A binder for this site on an RNA methyltransferase from the Parcubacteria group has to suit two kinds of surface at once. The target's helices present aliphatic and aromatic side chains, while lysines, an arginine and the polar backbone of its loops lie nearby. The chemical problem is to cover nonpolar surface without stripping water from polar groups that then find no partner. All structures and outcomes here are computed rather than measured, with changes in binding inferred from how a structure prediction model rates each variant's interface.

Target sequence: MIVVLHNIRSIYNVGSIFRTADALGDIEKIFLCGITPAPVNEIGAYKQAFTKTALGAEKTISWEKKKSTAVVLKNLRAQNKELEVVAVEQDRRSVPFHQFIPKSALKNIVLVLGGEIQGVPKIALDSADAIVEIPMQGKKESLNIAISFAIVSFFLKYKVIKH

Starting binder sequence: GLRAILAKMNDDDKLEFLEKQADRIVAALRRMAETGDVSKAAEVDAYDAEVNILRKEVLRRVQ

Predicted complex (target, then binder):
């Protein structure tokens, strides 16, 4: 499974996502798109805030820093015609994650998560093969993005898709 | 709460305890994924935020 992180602001959330991805397994690569912080600074030294959260996962998980989410998704589709792009977002087109039935093997899934403020960009939502949500009740409109990643990725790997 | 429990521990024991809480959070998230029952998701999210704040505070002291 490939993960695309669009404009995530919190280095601690990205570190938590890396730690969860390492524990889950079968994460081929994480694309860090837009303002999403990378594990390293300009000179290649690991950022302390990242390492304290990811606890070594930054060294085991393959990742790439990229400018554009849309370009990353376009290139991935060009490389693999069997891709299924699944966006995690509350949208009028979304289905509750537990009702989602993926069409593809886990290796063909691209999971897209958006930043804390604006979420997944419209161009990515419009081109996604599926949009899933975590249904919420009450006044809390969204979960922390690292929590959302864990719930959806565990569902995709352990409940629905066997690799 | 968690601060009162941690107040009785040295920093190494605090980090170990908080790591166990993080494992419990992951287990709860796994159960939500397996069942589709996310009724506790907001509560777990708030607890995770508290655990992460406290872990960051302890890590600053042992830097």
């Amino acid at each position: 499974m490939i993960v695309v992180l669009h404009n995530i602001r919190s280095i601690y959330n990205v570190g938590s996502i890396f730690r969860t991805a390492d524990a889950l397994g079968d994460i081929e690569k994480i694309f860090l798109c837009g303002i999403t912080p990378a594990p390293v600074n300009e000179i290649g030294a690991y950022k302390q805030a990242f390492t304290k959260t990811a606890l070594g996962a930054e060294k085991t998980i393959s990742w790439e820093k990229k400018k554009s989410t849309a370009v990353v998704l376009k290139n991935l589709r060009a490389q693999n015609k069997e891709l299924e792009v699944v966006a995690v977002e509350q949208d009028r087109r979304s289905v509750p994650f537990h009702q989602f039935i993926p069409k593809s093997a886990l290796k063909n899934i691209v999971l897209v998560l958006g930043g804390e403020i604006q979420g997944v960009p419209k161009i990515a939502l419009d081109s996604a093969d599926a949009i899933v949500e975590i249904p919420m009740q009450g006044k809390k409109e969204s979960l922390n993005i690292a929590i959302s990643f864990a719930i959806v990725s565990f569902f995709l790997k352990y409940k629905v898709i066997k690799h | 709460g968690l601060r009162a429990i941690l107040a009785k521990m040295n920093d190494d024991d605090k980090l170990e305890f908080l790591e166990k809480q993080a494992d419990r959070i992951v287990a709860a998230l796994r159960r939500m994924a397996e069942t589709g029952d996310v009724s506790k998701a907001a509560e777990v999210d708030a607890y995770d935020a508290e655990v992460n704040i406290l872990r960051k505070e302890v890590l600053r002291r042992v830097q």

The 63-residue minibinder meets the target mainly through its second and third helices and the loop between them. Each variant is made from, and compared with, the best design so far, called the reference. Substitutions always refer to the binder.

## Variant 1: A33G

A33, in the second helix, rests against target I151, F154 and F155, and A33G removes its methyl group. Predicted affinity rises sharply, and the variant becomes the reference. G33 only grazes those residues and target F97, while binder M32 gains contact with target I151. Glycine usually costs helix stability, but here it may let the helix settle closer to the target.

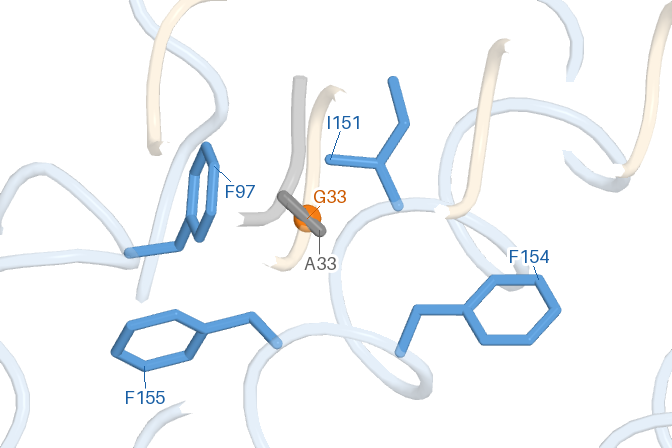
A33G beside target F97, I151, F154 and F155, with the old side chain in gray, the new residue in orange and the target in blue. Only one of the repeated predictions is pictured each time, with dashes for its possible hydrogen bonds; the discussion ignores those that don't recur across predictions.

## Variant 2: R30F

R30F puts an aromatic ring in place of a second-helix arginine that lies against target F154. The ranking is essentially unchanged, so the reference stands. F30 reaches target T20, A23, L24, A150 and F154. Binder E34 also gains contact with target F154 while binder V26 loses it, so gains and losses may cancel.

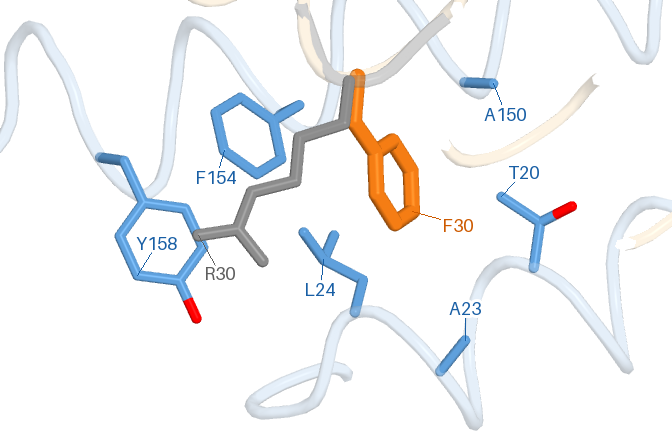
R30F with target T20, A23, L24, A150, F154 and Y158.

## Variant 3: L29Y and E34Y

Two second-helix residues become tyrosine: L29, which nestles among target I147, A150 and I151, and E34, which touches target Y158. The variant ranks far lower, and the model cannot place it reliably. Tyrosine may be too bulky for the leucine's niche, although the two effects cannot be separated.

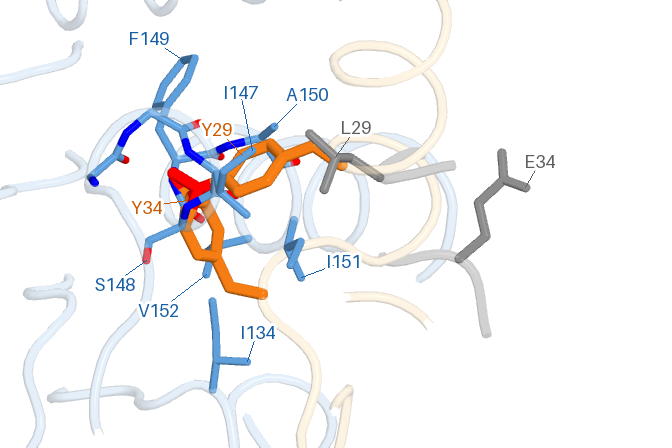
L29Y and E34Y laid onto the reference pose, with target residues including I147, A150 and I151.

## Variant 4: E34L and A41I

E34L removes a charge beside target Y158, and A41I enlarges a third-helix residue that touches target L143. The predicted effect is negative. L34 keeps the same partner, I41 meets target M136 and I151, and binder D45 gains contact with target I147 but loses its hydrogen bond to the backbone of target N144. The added bulk may displace that polar anchor.

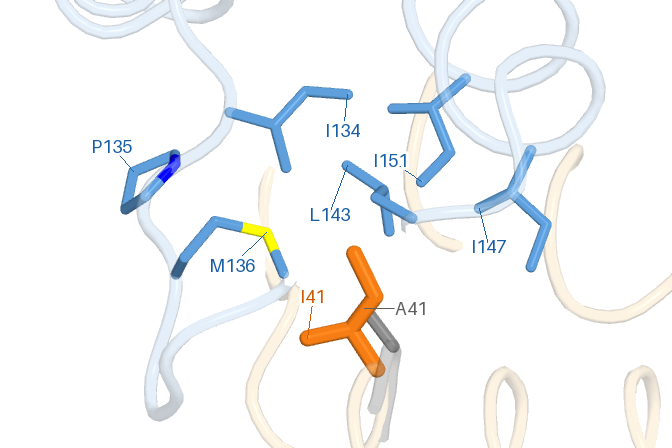
A41I with target M136, L143, I147 and I151.

## Variant 5: R30N

R30N replaces the arginine on target F154 with a short, neutral amide. By the model, this variant is less likely to bind. N30 retains the contact and adds a hydrogen bond to target Y158, so the contacts do not explain the decline. Asparagine's low helix propensity is one possible cause.

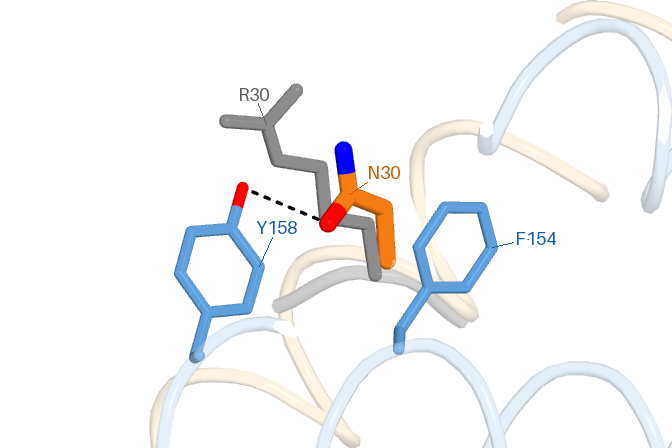
R30N with target F154 and Y158.

## Variant 6: E19L

E19, in the second helix, forms a salt bridge with target R19, and E19L makes it nonpolar. Predicted affinity falls steeply, and no dependable binding geometry emerges. Leucine can offer the arginine neither a countercharge nor a side-chain hydrogen bond, which suggests that polarity matters here.

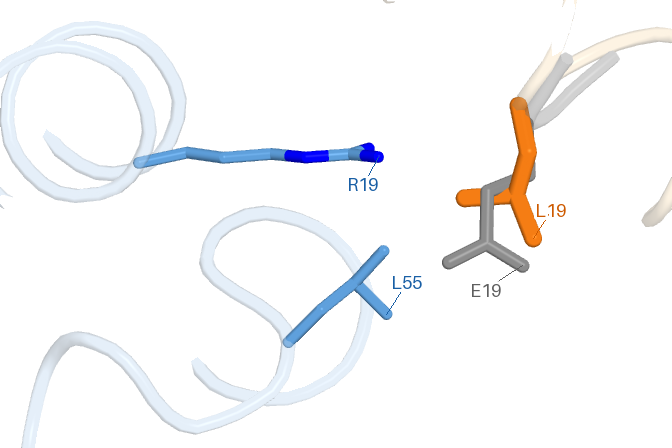
E19L laid onto the reference pose, near target R19 and L55.

## Variant 7: G36D and A41Y

G36D alters a loop glycine that skims target F97 and H98, while A41Y replaces the alanine against target L143. The pair is expected to reduce affinity greatly, and the binder's placement becomes uncertain. Tyrosine could crowd the interface, or the loop could need glycine's backbone freedom.

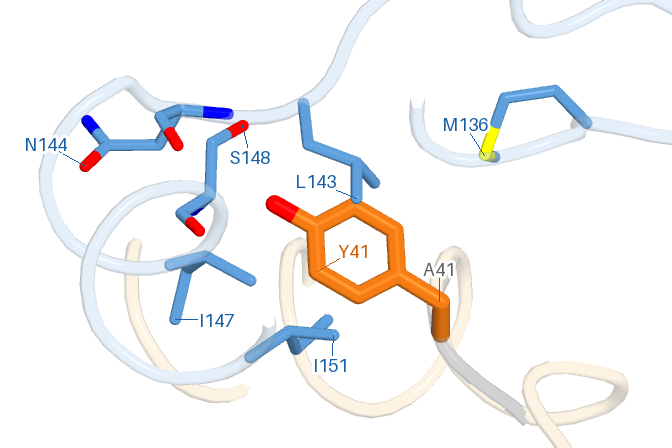
A41Y overlaid on the reference pose, with target M136, L143, N144, I147 and I151.

## Variant 8: E19K and E34D

E19K reverses the charge paired with target R19, and E34D shortens the side chain on target Y158. The variant ranks lower. D34 keeps its contact, whereas K19 only brushes target R19 and L55. The lost salt bridge is a plausible cause, yet the decline is milder than with E19L, perhaps because lysine remains well solvated.

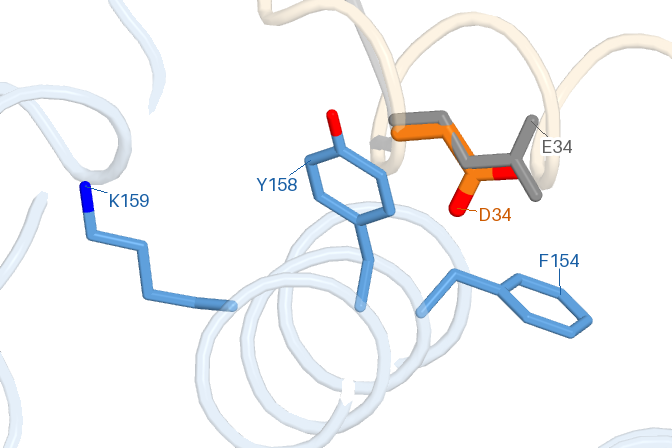
E34D with target F154, Y158 and K159.

## Variant 9: L29P and R30Q

L29P replaces the leucine among target I147, A150 and I151, and R30Q replaces its neighbour on target F154. The predicted effect is strongly negative. The binder adopts a different pose, in which neither new residue holds a consistent contact. Proline lacks a backbone amide hydrogen and probably distorts the second helix.

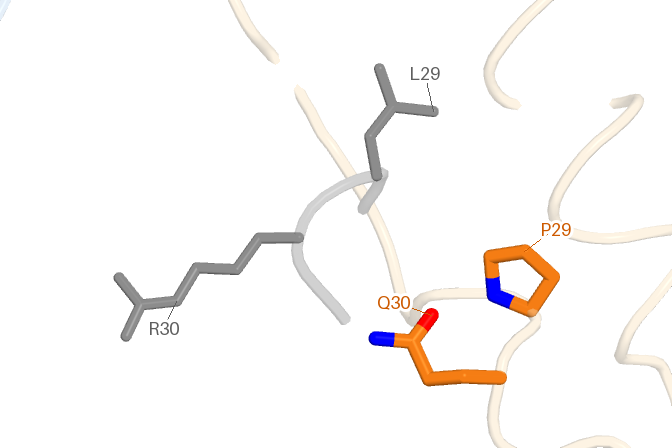
L29P and R30Q, with the reference binder laid onto the variant's pose.

## Variant 10: L29W and D48R

L29W brings an indole to the position facing target I147, A150 and I151, while D48R reverses a third-helix charge that also adjoins target I147. The model finds this variant far less likely to bind and gives it no reliable pose. Overcrowding at position 29 would fit the tyrosine result, though the arginine may contribute.

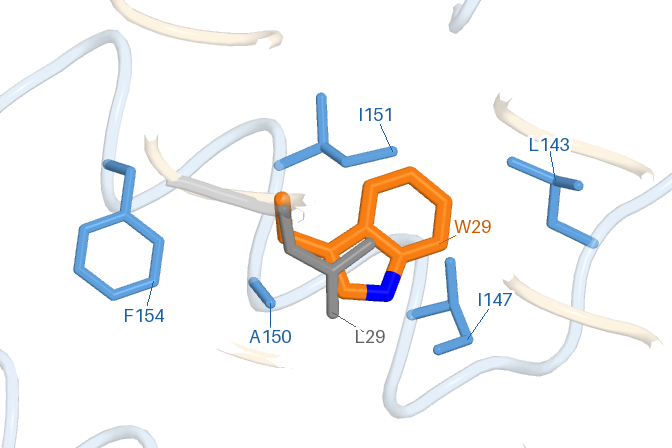
L29W overlaid on the reference pose, with target L143, I147, A150, I151 and F154.

## Variant 11: E19F and M32L

E19F replaces the salt-bridge partner of target R19, and M32L branches the second-helix side chain touching target I151. Predicted affinity drops sharply, leaving the complex poorly defined. As with E19L, a hydrophobic residue at position 19 could be enough to explain this, so the effect of M32L remains unknown.

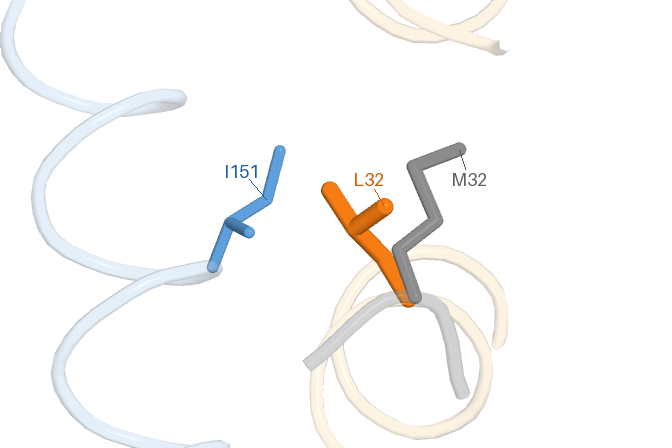
M32L laid onto the reference pose, beside target I151.

## Variant 12: L29T

L29T places a smaller, polar residue where leucine spans target I147, A150 and I151. It ranks far below the reference. T29 reaches only target I147, and binder V26 loses contact with target F154. Binder D45 gains contact with target I147 and binder R55 moves away from target R19, but neither change appears to repay the lost hydrophobic packing.

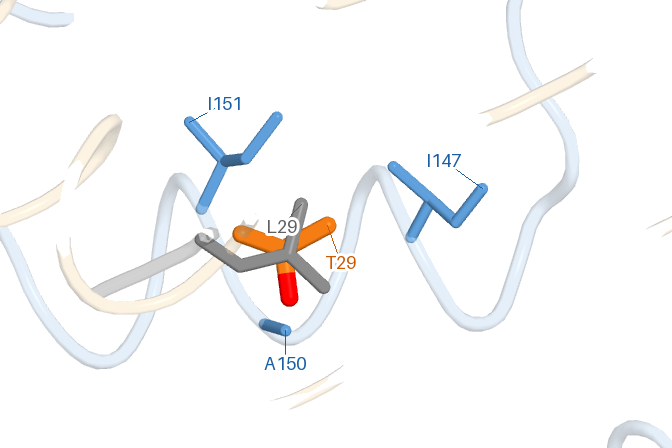
L29T with target I147, A150 and I151.

## Variant 13: E34D and A41N

E34D, beside target Y158, is now combined with A41N, at the alanine touching target L143. A large loss of affinity is predicted, and the model settles on no trustworthy arrangement. An amide may be costly to bury among nonpolar residues, although E34D has not been tested alone.

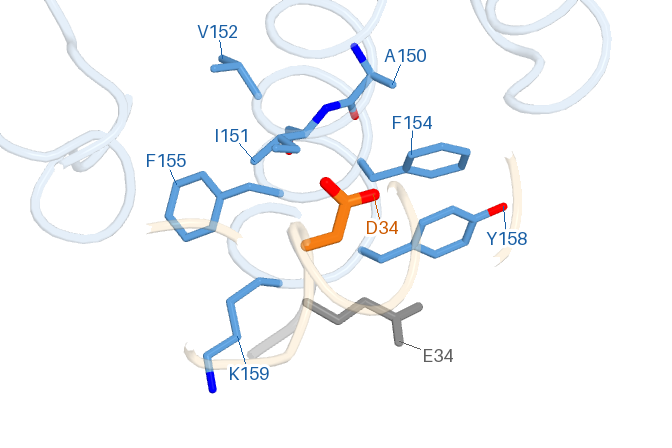
E34D overlaid on the reference pose, with target residues including F154, F155 and Y158.

## Variant 14: R55P

R55, in the third helix, sits near the like charge of target R19, and R55P exchanges it for proline. The variant ranks much lower and cannot be positioned with confidence. Any relief of repulsion is probably outweighed by disruption of the helix.

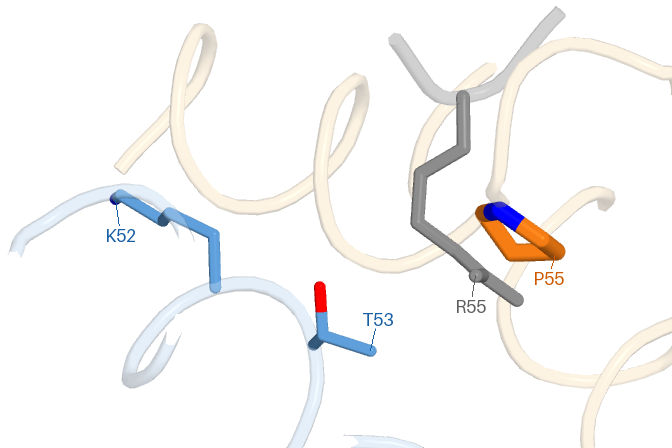
R55P laid onto the reference pose, near target K52 and T53.

## Variant 15: A22D and L29S

A22D adds a carboxylate where the second helix just reaches target R19, and L29S shrinks the leucine on target I147, A150 and I151. Predicted affinity falls. D22 forms no salt bridge, S29 touches only target A150, and binder R55 leaves the vicinity of target R19. Lost packing is again the likely cause, though the contacts do not explain why the penalty is smaller than for L29T.

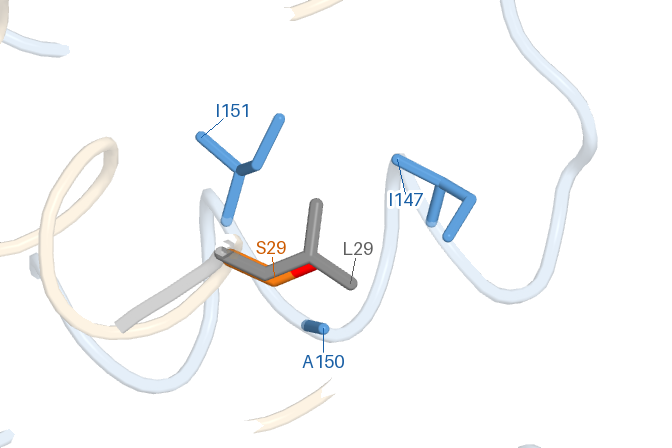
L29S with target I147, A150 and I151.

## Variant 16: R30I and G36V

R30I changes the arginine on target F154, and G36V changes the loop glycine lightly touching target F97 and H98. By the model, binding is much less likely, and the pose is unresolved. Both new residues are β-branched, which could strain the helix, the turn or both.

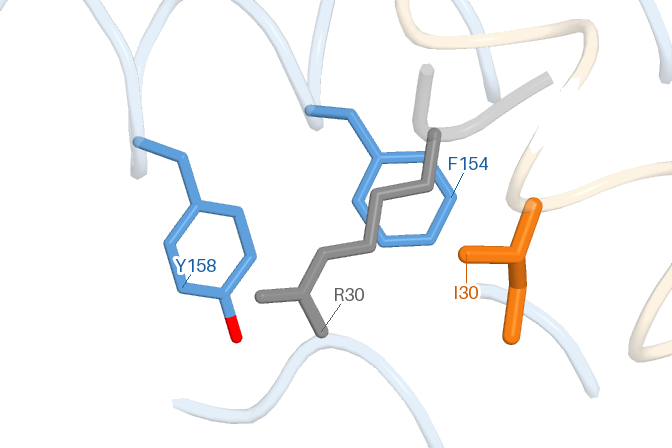
R30I overlaid on the reference pose, with target F154 and Y158.

## Variant 17: V26L and A42R

V26L lengthens a second-helix residue on target F154, while A42R replaces a third-helix alanine against target K140. The pair is expected to enhance affinity and joins A33G in the new reference. L26 spans target T20 and F154, and R42 lies against target M136 while hydrogen bonding to the backbone of target K139 and E141. Binder A41 also gains target M136, and binder E19 gains a backbone hydrogen bond with target R19. Fuller nonpolar packing and a grip on the loop could both contribute.

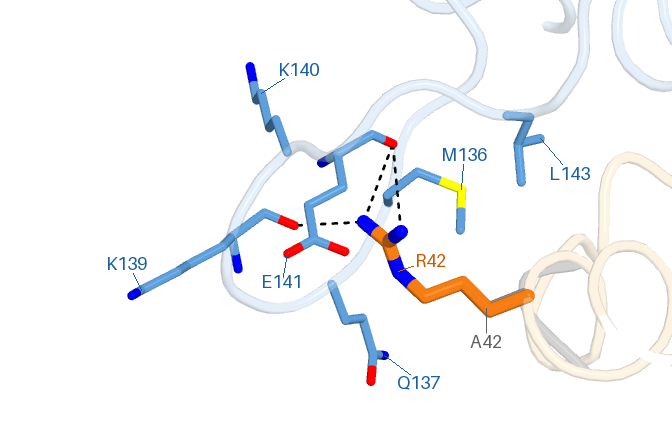
A42R with target M136, Q137, K139, K140, E141 and L143.

## Variant 18: E19Q and R30E

E19Q neutralizes a residue that now touches target L55 and shares a backbone hydrogen bond with target R19, and R30E reverses the charge on target F154. Predicted affinity holds about level, and neither substitution is kept. Q19 retains only target L55, while E30 adds packing and a hydrogen bond with target Y158. Binder R42 gains a bond to the backbone of target Q137, and binder R55 moves away from target R19. These changes may offset a loss at position 19, or glutamine may be polar enough to serve there.

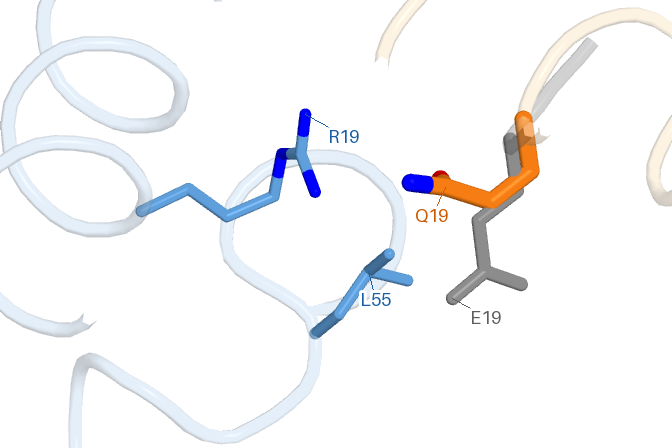
E19Q with target R19 and L55.

## Variant 19: A22R and K56R

A22R extends the alanine at the edge of target R19, and K56R exchanges the third-helix lysine on target Y12. The predicted effect is positive, and both substitutions enter the reference. R22 lies along target R19 despite their like charges and hydrogen bonds to the backbone of target T53, while R56 stays on target Y12. Binder R55 leaves target R19 and bonds to the backbone of target K52, and binder R42 gains target K140. Binder E19 loses its backbone bond with target R19 and its contact with target L55. The new hydrogen bonds may outweigh the repulsion, but neither substitution can be credited alone.

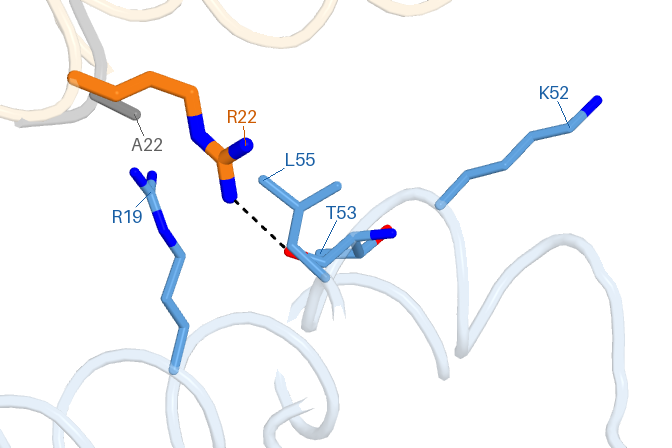
A22R with target R19, K52, T53 and L55.

## The resulting design

Variant 19 is the best design overall, carrying A22R, V26L, A33G, A42R and K56R. It ranks far higher than the starting binder, and its interface is predicted with confidence.

Final binder sequence: GLRAILAKMNDDDKLEFLEKQRDRILAALRRMGETGDVSKAREVDAYDAEVNILRREVLRRVQ

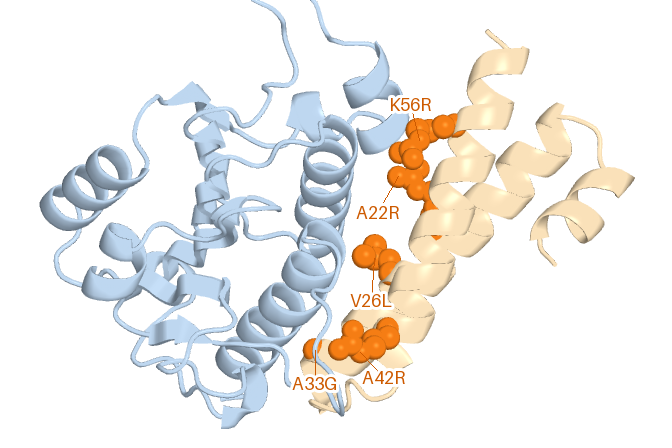
The final complex, with the target in pale blue, the binder in pale orange and the side chains that differ from the start as orange spheres.

## What the predictions favor

The predictions favor a closely fitted nonpolar centre on the binder's second helix. L29 covers target I147, A150 and I151, and every variant that replaces it ranks lower. Leucine at position 26 extends this surface across target T20 and F154. Glycine at position 33, the only substitution to improve the ranking on its own, appears to leave room for close approach. Nearby, binder V38 covers target F97, I134 and P135. Binder G36 and A41 seem best left small, although both were changed only in pairs. Position 30 is more permissive, accepting phenylalanine or, alongside E19Q, glutamate, but asparagine is disfavored.

Around this centre, the predictions favor polar side chains that reach the target's backbone. Binder R22, R42, D45 and R55 hydrogen bond to the main chain of target T53, E141, N144 and K52, respectively, so arginine can suit even a positively charged rim. Position 19 is best kept polar, and in the final design binder E19 and D23 both form salt bridges with target R19. The changes to avoid are hydrophobic residues at position 19, aromatic or small polar residues at 29, proline within either contact helix and, more tentatively, added bulk at 36 or 41.